# Mutations in an antibody Fv modelled against the toxin RelE

## Starting design

The starting design was an antibody Fv directed at the addiction module toxin RelE from unclassified Acidobacteriota, possibly a single domain of that protein. All structures and outcomes described here came from structure prediction, and none was measured in a laboratory.

Target sequence: MIIITEERLIEYTKQHPDAASSLLRWGALVRAAKWRNVADTRRTFSHADPVGQCTIFNIKGNDYRLITGIDYGLQTVSLKHFLTHSEYNRGGWKKNC

Starting design: VH: EVQLVESGGGLVQPGGSLRLSCAASGFTDNSLFVHWVRQAPGKGLEWVASIFPGFGVTYYADSVKGRFTISADTSKNTAYLQMNSLRAEDTAVYYCARERLSDDEDNFEIAYWGQGTLVTVSS VL: DIQMTQSPSSLSASVGDRVTITCRASQSIENELAWYQQKPGKAPKLLIYSASSLQSGVPSRFSGSRSGTDFTLTISSLQPEDFATYYCQQRYIATRTFGQGTKVEIK

Predicted complex (target, then binder):
């Protein structure tokens, strides 16, 4: 997959230094993957959660949620939000999905 | 068999420069973190620098920031440490270390180590 | 940076003794701590990751535990091959830090 918002990944590692290793590893696995559908995505990340037009990933266990858009046809992944557990539970991110 | 081999150590005067290399073999994925860790004679381990070659992201210990530059060439499975403005306190055995490839997204550990290369900074 | 304070600096023990080494983090690091063994003239070897998980091939006499920011490596029955220096290392942030080490000498 191609991460079309790679600069956001780097910015998230700066904003949350404790998540940096998890985020970079997530990015490496995404680049190596060729997902055709959500079932393939869940084969790489078993807890990936499709919600509307978004796909949510757990980063650093349950501490963070990475909100993404995936285009399976174009083989692209865009990063929309990187949220703490409490920010995620407030639900504001859903408006963009 | 996975293997890490450091090279480029030697004797250098204060203010001089050296470039260390860490050649990896037997690894299937060379995009994960590579670390440089040093050990001064009779002293403990000190982390120096890390690179995530997949994204080119680098981290440095405060003691070397601005003087040392870590880099990687994924096509050669080799990491480098460029050491400039060397000081006597930089004298150490320098280890290259690499994280274990794991299926667990949250399970990173430094599991592979080279033999070390000695850097001596002396007048 | 996150400081790791390790104690004791050295200890002497007999074969069969229970040995305990402590490491304290300067802030919360959750379970993001590893323990390494280093023998003279050798590179370090990973023993414990994620505070309490035993690395493959490491004998079960080694165990790790956490209480808040205090971490403990325990050797339940010291063997002659356990004569080494032990280091903790935090992995909570990418700027890694090691404890100063604990030398275990066989009496």
């Amino acid at each position: 997959m191609i991460i079309i918002t790679e600069e956001r990944l780097i910015e998230y590692t700066k904003q949350h230094p404790d998540a940096a290793s998890s985020l970079l590893r997530w990015g490496a696995l995404v680049r190596a993957a060729k997902w055709r559908n959500v079932a393939d995505t869940r084969r790489t990340f078993s807890h990936a959660d499709p919600v509307g037009q978004c796909t949510i990933f757990n980063i650093k266990g349950n501490d963070y949620r990475l909100i993404t858009g995936i285009d399976y046809g174009l083989q692209t992944v865009s990063l929309k939000h990187f949220l703490t557990h409490s920010e995620y539970n407030r639900g504001g991110w859903k408006k963009n999905c | 068999e996975v293997q890490l081999v450091e090279s480029g150590g030697g004797l250098v005067q204060p203010g001089g420069s050296l470039r260390l290399s860490c050649a990896a073999s037997g690894f299937t994925d060379n995009s994960l973190f590579v670390h440089w860790v040093r050990q001064a004679p009779g002293k403990g381990l000190e982390w120096v620098a890390s690179i995530f070659p997949g994204f080119g992201v680098t981290y440095y210990a405060d003691s070397v920031k601005g003087r040392f530059t870590i880099s990687a060439d994924t096509s050669k499975n080799t990491a480098y440490l460029q050491m400039n403005s060397l000081r006597a306190e930089d004298t150490a055995v320098y280890y290259c270390a690499r994280e274990r490839l794991s299926d667990d997204e949250d399970n990173f550990e430094i599991a592979y180590w080279g033999q070390g290369t000695l850097v001596t900074v002396s007048s | 940076d996150i400081q790791m304070t390790q104690s004791p600096s050295s200890l002497s023990a007999s074969v069969g003794d229970r040995v305990t080494i402590t490491c304290r983090a300067s802030q919360s690091i959750e379970n993001e701590l590893a323990w390494y063994q280093q023998k003279p003239g050798k590179a370090p070897k990973l023993l414990i990751y994620s505070a309490s998980s035993l690395q493959s091939g490491v004998p079960s006499r080694f165990s790790g535990s956490r209480s808040g920011t205090d971490f403990t490596l325990t050797i339940s029955s010291l063997q002659p091959e356990d004569f080494a220096t032990y280091y903790c290392q935090q992995r909570y942030i990418a700027t890694r830090t090691f404890g100063q080490g604990t030398k275990v000498e066989i009496k």

Heavy- and light-chain residues carry the prefixes H: and L:, and target residues carry none. Numbering is sequential along each chain.

The Fv sat on a largely helical face of RelE. In CDR-H2, H:Phe55 lay among Ile3, Glu6, Leu9, Leu24, Gly27 and Arg31, and the H:Gly54 backbone hydrogen-bonded to Arg31. H:Phe33, H:Phe52 and H:Val57 converged on Leu24, while H:Phe108 covered Ser21 and Arg25. In the light chain, L:Tyr92 and L:Ile93 met Asp18 and Pro17, respectively, and L:Glu30 formed a salt bridge with Lys60.

## H:Phe108Tyr

This variant was annotated as preserving predicted affinity and was not carried forward. Tyrosine lay against Ser21 and Arg25 as phenylalanine had, suggesting that the shared ring did the work and the hydroxyl added little.

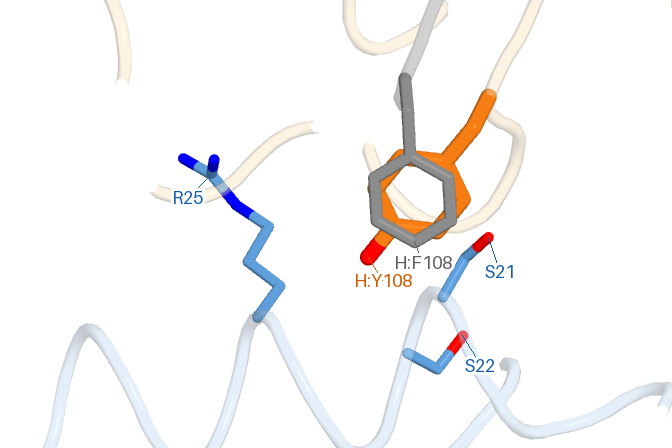
H:Phe108Tyr beside Ser21, Ser22 and Arg25, with the old side chain gray, the new one orange and target residues blue. In every panel, a dashed line is a polar contact in that particular model; only those that persist from model to model count as bonds in the text.

## L:Ala94Pro

In the model, this variant looked like a far better binder than the starting design, and it became the best design so far. Alanine in CDR-L3 had only grazed Pro17, whereas proline rested against both Pro17 and Ala20. Its compact ring probably suited this nonpolar patch and may have stiffened the loop. Elsewhere, H:Phe55 exchanged Ile3 for Ile10, and the H:Ser102 backbone lost a hydrogen bond to Arg25.

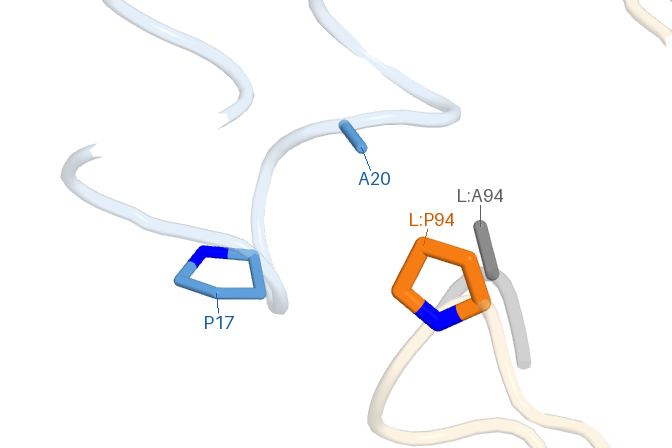
L:Ala94Pro with Pro17 and Ala20.

## H:Asp106Asn + L:Ile93Asn + L:Pro94Ile

This combination was predicted to worsen binding greatly. H:Asp106, in CDR-H3, had hydrogen-bonded to the Gly61 backbone, and both light-chain residues had covered Pro17. The variant could not be placed reliably on the target, and no single mutation could be blamed.

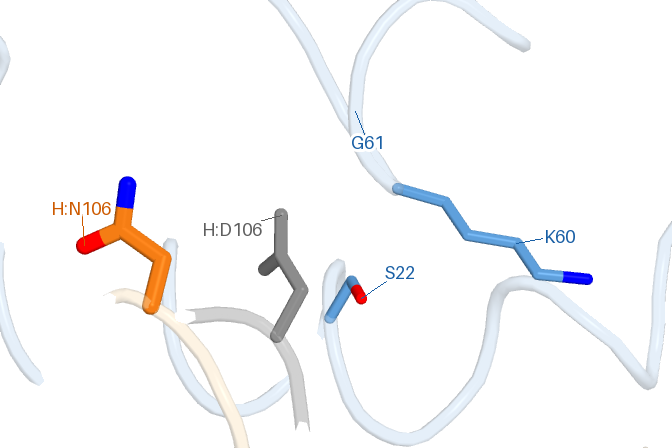
H:Asp106Asn with Ser22, Lys60 and Gly61, the variant being superposed on the earlier design's pose.

## H:Phe55Trp + H:Asp106Gln

Computed affinity weakened sharply with this pair. No dependable binding mode emerged. Tryptophan may have been too bulky for the site between Leu9, Leu24 and Gly27, but the Gly61 hydrogen-bond partner changed at the same time.

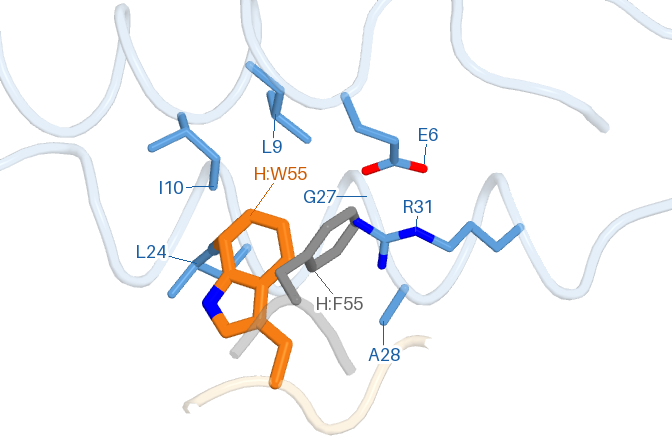
H:Phe55Trp with Glu6, Leu9, Ile10, Leu24, Gly27, Ala28 and Arg31.

## H:Phe55Ser + H:Leu101Glu + H:Asp106Tyr

This variant was annotated as strongly lowering predicted affinity. Its position on RelE was uncertain. Serine offered little to replace the broad nonpolar contact of H:Phe55, although the residues facing Arg25 (H:Leu101) and Gly61 (H:Asp106) had also been replaced.

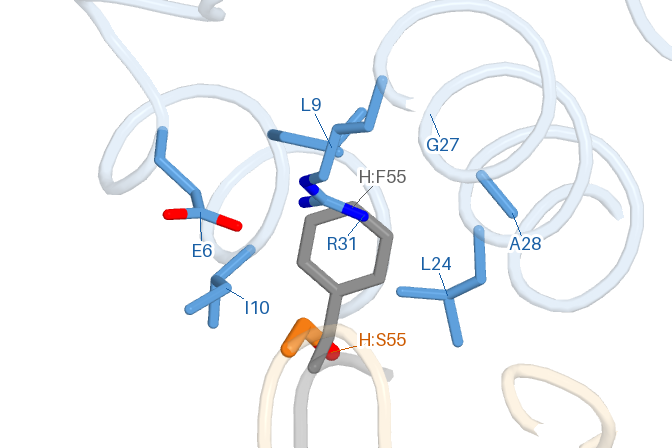
H:Phe55Ser with Glu6, Leu9, Ile10, Leu24, Gly27, Ala28 and Arg31.

## H:Leu101Lys

The lysine variant looked, by prediction, like a much worse binder than the best design so far. Leucine in CDR-H3 had leaned on Arg25, whereas lysine made no lasting contact, plausibly because the positive charges repelled each other. H:Phe108 also lost Ser22, and a hydrogen bond from L:Arg96 to Ser21 disappeared.

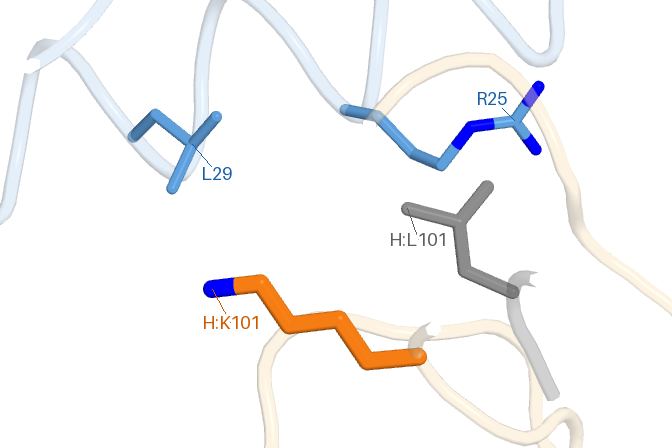
H:Leu101Lys with Arg25 and Leu29.

## H:Phe33Tyr + H:Leu101Phe + H:Phe108Ala

Together, these mutations were expected to worsen binding considerably. H:Tyr33, in CDR-H1, kept Ser21 but lost Leu24, and H:Ala108 no longer reached Ser21, Ser22 or Arg25. H:Phe101 still met Arg25. Reduced cover over the central helix was a likely cause, though no mutation was isolated.

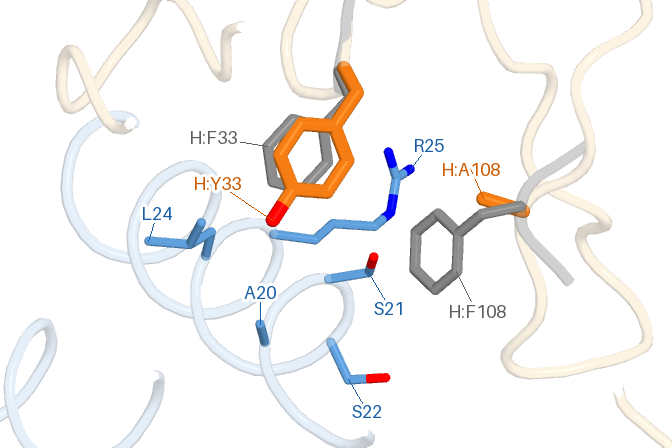
H:Phe33Tyr and H:Phe108Ala with Ala20, Ser21, Ser22, Leu24 and Arg25.

## L:Pro94Arg

Modelled affinity fell steeply with this mutation. Arginine only brushed Pro17 and gave up Ala20. Neighbouring L:Ile93 also left Pro17, and the L:Glu30 salt bridge to Lys60 broke. A long, charged side chain seemed a poor match for the small nonpolar patch that proline had filled.

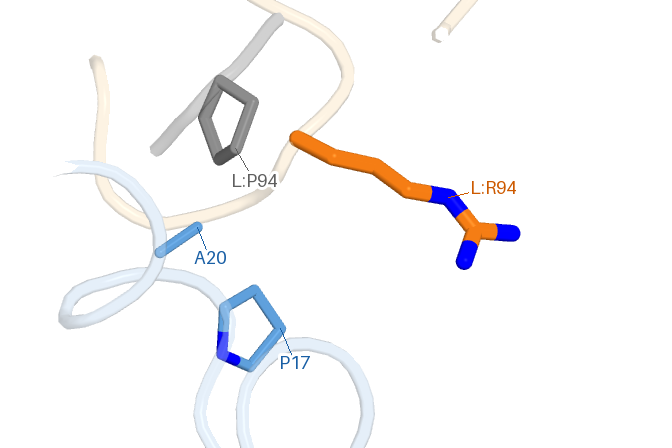
L:Pro94Arg with Pro17 and Ala20.

## H:Phe52Tyr + H:Leu101Tyr

The annotation for this pair was a large loss of predicted affinity. H:Phe52 had lain across Leu24, Arg25 and Ala28. Tyrosine kept Leu24 and hydrogen-bonded to the Arg25 backbone but gave up the other packing, while H:Tyr101 stayed against Arg25. The new bond apparently did not offset the losses, which included L:Arg96's bond to Ser21, and either mutation could have been responsible.

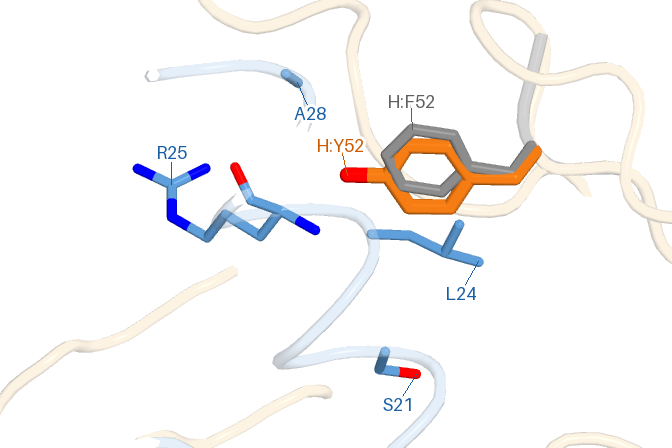
H:Phe52Tyr with Ser21, Leu24, Arg25 and Ala28.

## H:Asp106Arg

This variant appeared in the model to be a far poorer binder than the best design so far. Arginine lost the hydrogen bond to the Gly61 backbone and only skimmed Gly61 and Asn62. The L:Glu32 salt bridge to Lys60 and the L:Arg96 bond to Ser21 also vanished. Extra length and a positive charge near Lys60 may both have disturbed this edge.

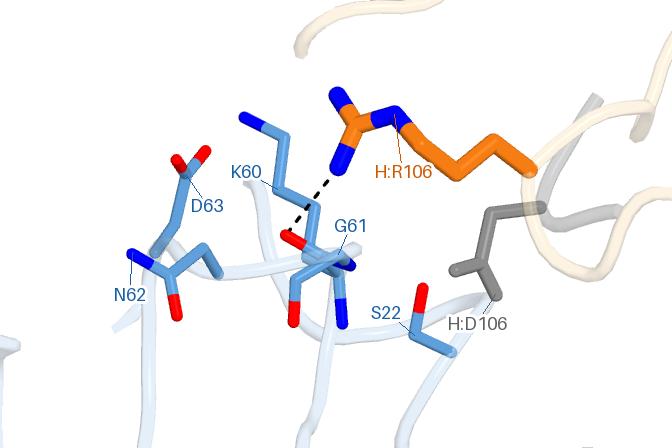
H:Asp106Arg with Ser22, Lys60, Gly61, Asn62 and Asp63.

## H:Asp106Gln

Taken alone, this mutation was predicted to worsen binding. Glutamine retained the hydrogen bond to Gly61, so the contacts did not readily explain the decline. Aspartate's shorter reach or its negative charge near Lys60 may have mattered. The loss was milder than with H:Phe55Trp + H:Asp106Gln, implying that tryptophan had added a penalty there.

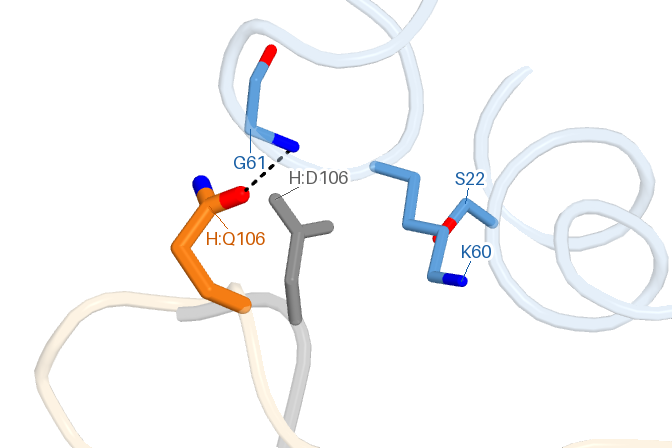
H:Asp106Gln with Ser22, Lys60 and Gly61.

## H:Phe52Leu

Predicted affinity was much weaker with this mutation. Leucine held Leu24 and Ala28 but not Arg25. H:Tyr59 gained contact with Leu24, while the hydrogen bonds from H:Asp106 to Gly61 and from L:Arg96 to Ser21 were lost. Nonpolar character alone seemed insufficient, and the flat phenyl ring may have helped seat the wider interface.

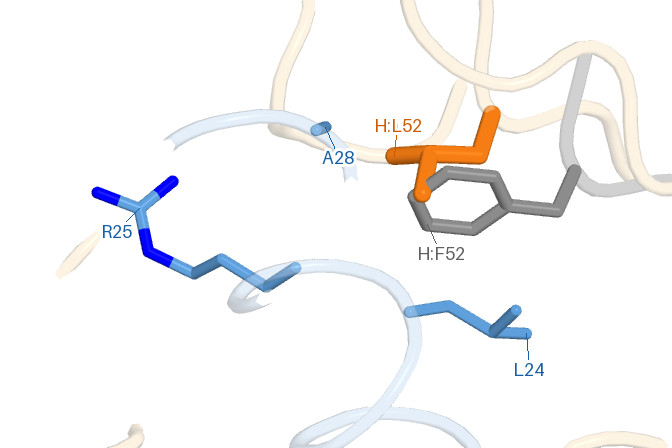
H:Phe52Leu with Leu24, Arg25 and Ala28.

## H:Phe55Met + H:Leu101Val

This variant was annotated as leaving computed affinity about the same and was not adopted. Methionine kept Glu6, Leu24, Gly27 and Arg31 while releasing Leu9, Ile10 and Ala28, and valine still touched Arg25. Both positions thus appeared to tolerate these nonpolar replacements, at least in combination.

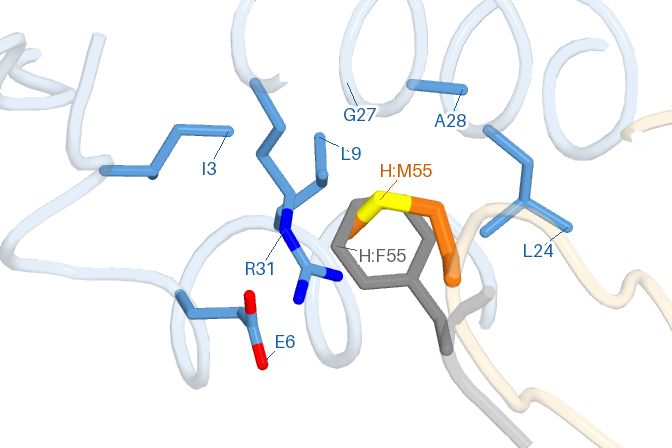
H:Phe55Met with Ile3, Glu6, Leu9, Leu24, Gly27, Ala28 and Arg31.

## H:Pro53Ala + H:Gly54Val

This CDR-H2 variant looked like a better binder in the prediction and replaced the best design so far. Valine kept the backbone hydrogen bond to Arg31 and added side-chain contact with Ala28 and Arg31, which glycine could not supply. Position 53 stayed clear of the target. The added packing was a plausible source of the gain, but removing proline may also have let the loop adjust.

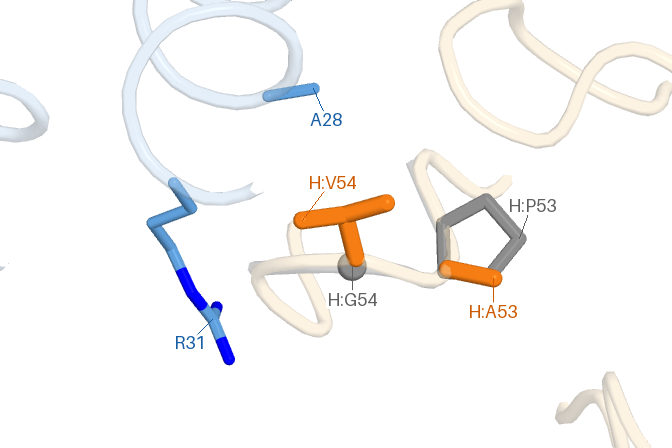
H:Gly54Val and H:Pro53Ala with Ala28 and Arg31.

## H:Phe33Ala + H:Val34Thr + H:Leu101Ile

These mutations were expected to impair binding severely. The Fv took a different pose, in which none of the new residues consistently touched RelE. H:Phe33 had covered Ser21 and Leu24, and H:Leu101 had met Arg25, while H:Val34 had made no regular contact. Removing the ring may have unseated the binder, but this was not tested separately.

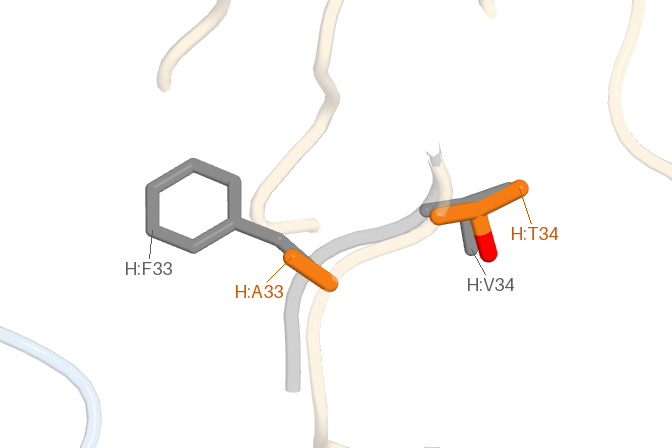
H:Phe33Ala and H:Val34Thr, with the earlier binder superposed on the new pose and no target residue near enough to draw.

## H:Asp29Asn + H:Phe33Leu + L:Ile93Leu

Computed affinity dropped markedly with this set. H:Asn29 lacked the salt bridge that aspartate had made with Arg25, and H:Leu33 lost Leu24 and scarcely reached Ser21. L:Leu93 stayed on Pro17. H:Ser31 and H:Leu101 also let go of Arg25, although the H:Ser102 backbone bonded to it. The contacts pointed toward the CDR-H1 mutations without separating their effects.

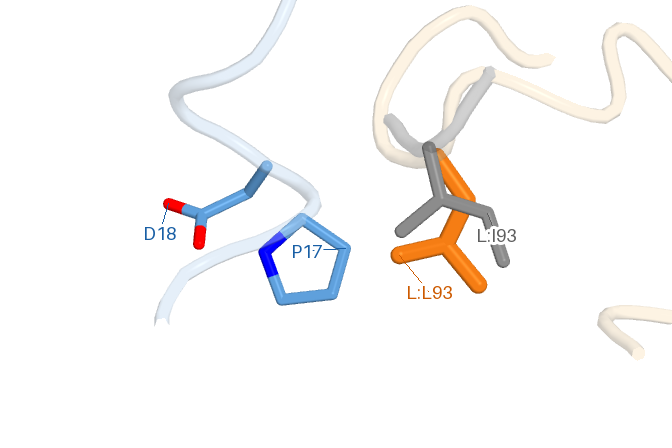
L:Ile93Leu with Pro17 and Asp18.

## H:Ser31Ala + H:Ser102Gly + L:Glu30Ser

This variant was annotated as enhancing predicted affinity and became the best design so far. H:Ala31 kept serine's backbone hydrogen bond and packing with Arg25, and position 102 had no persistent contact before or after. L:Ser30 gave up the salt bridge to Lys60 but removed a negative charge close to Asp18 and Asp63. Relief of that repulsion could explain the gain, although the mutations were only assessed together.

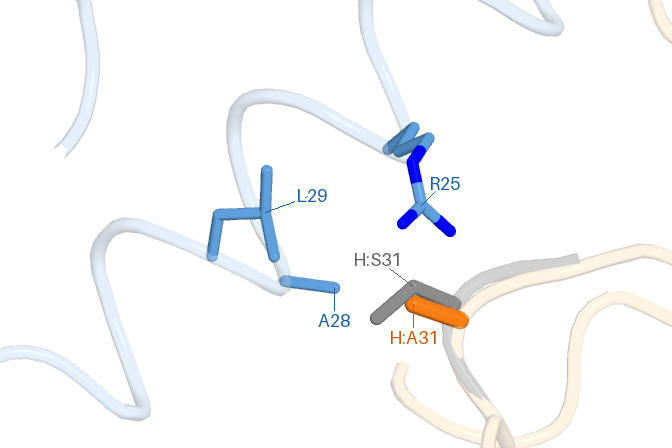
H:Ser31Ala with Arg25, Ala28 and Leu29.

## H:Ala31Ser + H:Leu32Gly

In the model, this variant looked neither better nor worse than the best design so far, which was retained. The restored serine hydrogen-bonded to Arg25 in place of alanine's backbone bond and packing, and glycine removed only a glancing contact with Arg25. Either small residue therefore seemed acceptable at position 31.

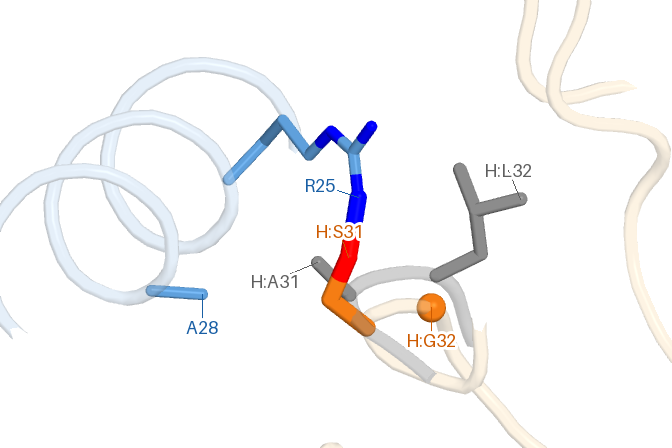
H:Ala31Ser and H:Leu32Gly with Arg25 and Ala28.

## Final design

The best design overall carried H:Ser31Ala + H:Pro53Ala + H:Gly54Val + H:Ser102Gly + L:Glu30Ser + L:Ala94Pro. It was predicted to bind far better than the starting design, and its interface was modelled with confidence.

Final sequence: VH: EVQLVESGGGLVQPGGSLRLSCAASGFTDNALFVHWVRQAPGKGLEWVASIFAVFGVTYYADSVKGRFTISADTSKNTAYLQMNSLRAEDTAVYYCARERLGDDEDNFEIAYWGQGTLVTVSS VL: DIQMTQSPSSLSASVGDRVTITCRASQSISNELAWYQQKPGKAPKLLIYSASSLQSGVPSRFSGSRSGTDFTLTISSLQPEDFATYYCQQRYIPTRTFGQGTKVEIK

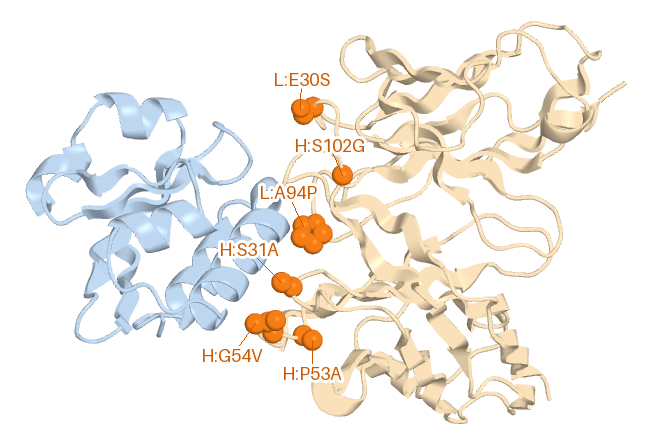
The final complex, with the target pale blue, the binder pale orange and side chains that differ from the start shown as orange spheres.

## What the predictions favored

The predictions favored nonpolar cover over the helix bearing Ser21, Leu24, Arg25 and Ala28. Phenylalanine was preferred at H:52 and apparently at H:33, which was only varied in combinations. H:108 accepted phenylalanine or tyrosine, H:55 phenylalanine or methionine, and H:101 leucine or valine. Proline at L:94, against Pro17 and Ala20, gave the clearest single gain. Valine at H:54, introduced with H:Ala53, added cover over Ala28.

Around this core, the favored design paired H:Asp29 with Arg25 and L:Glu32 with Lys60. It kept the short, acidic H:Asp106 beside Ser22, Lys60 and Gly61, along with backbone hydrogen bonds from H:31 to Arg25 and from H:54 to Arg31. It carried a neutral residue at L:30, where glutamate had been close to target acids.

The predictions argued against long, positively charged side chains at H:101, H:106 and L:94, and against leucine at H:52. Less directly, they also disfavored tryptophan or serine at H:55 and removal of the rings at H:33 and H:108.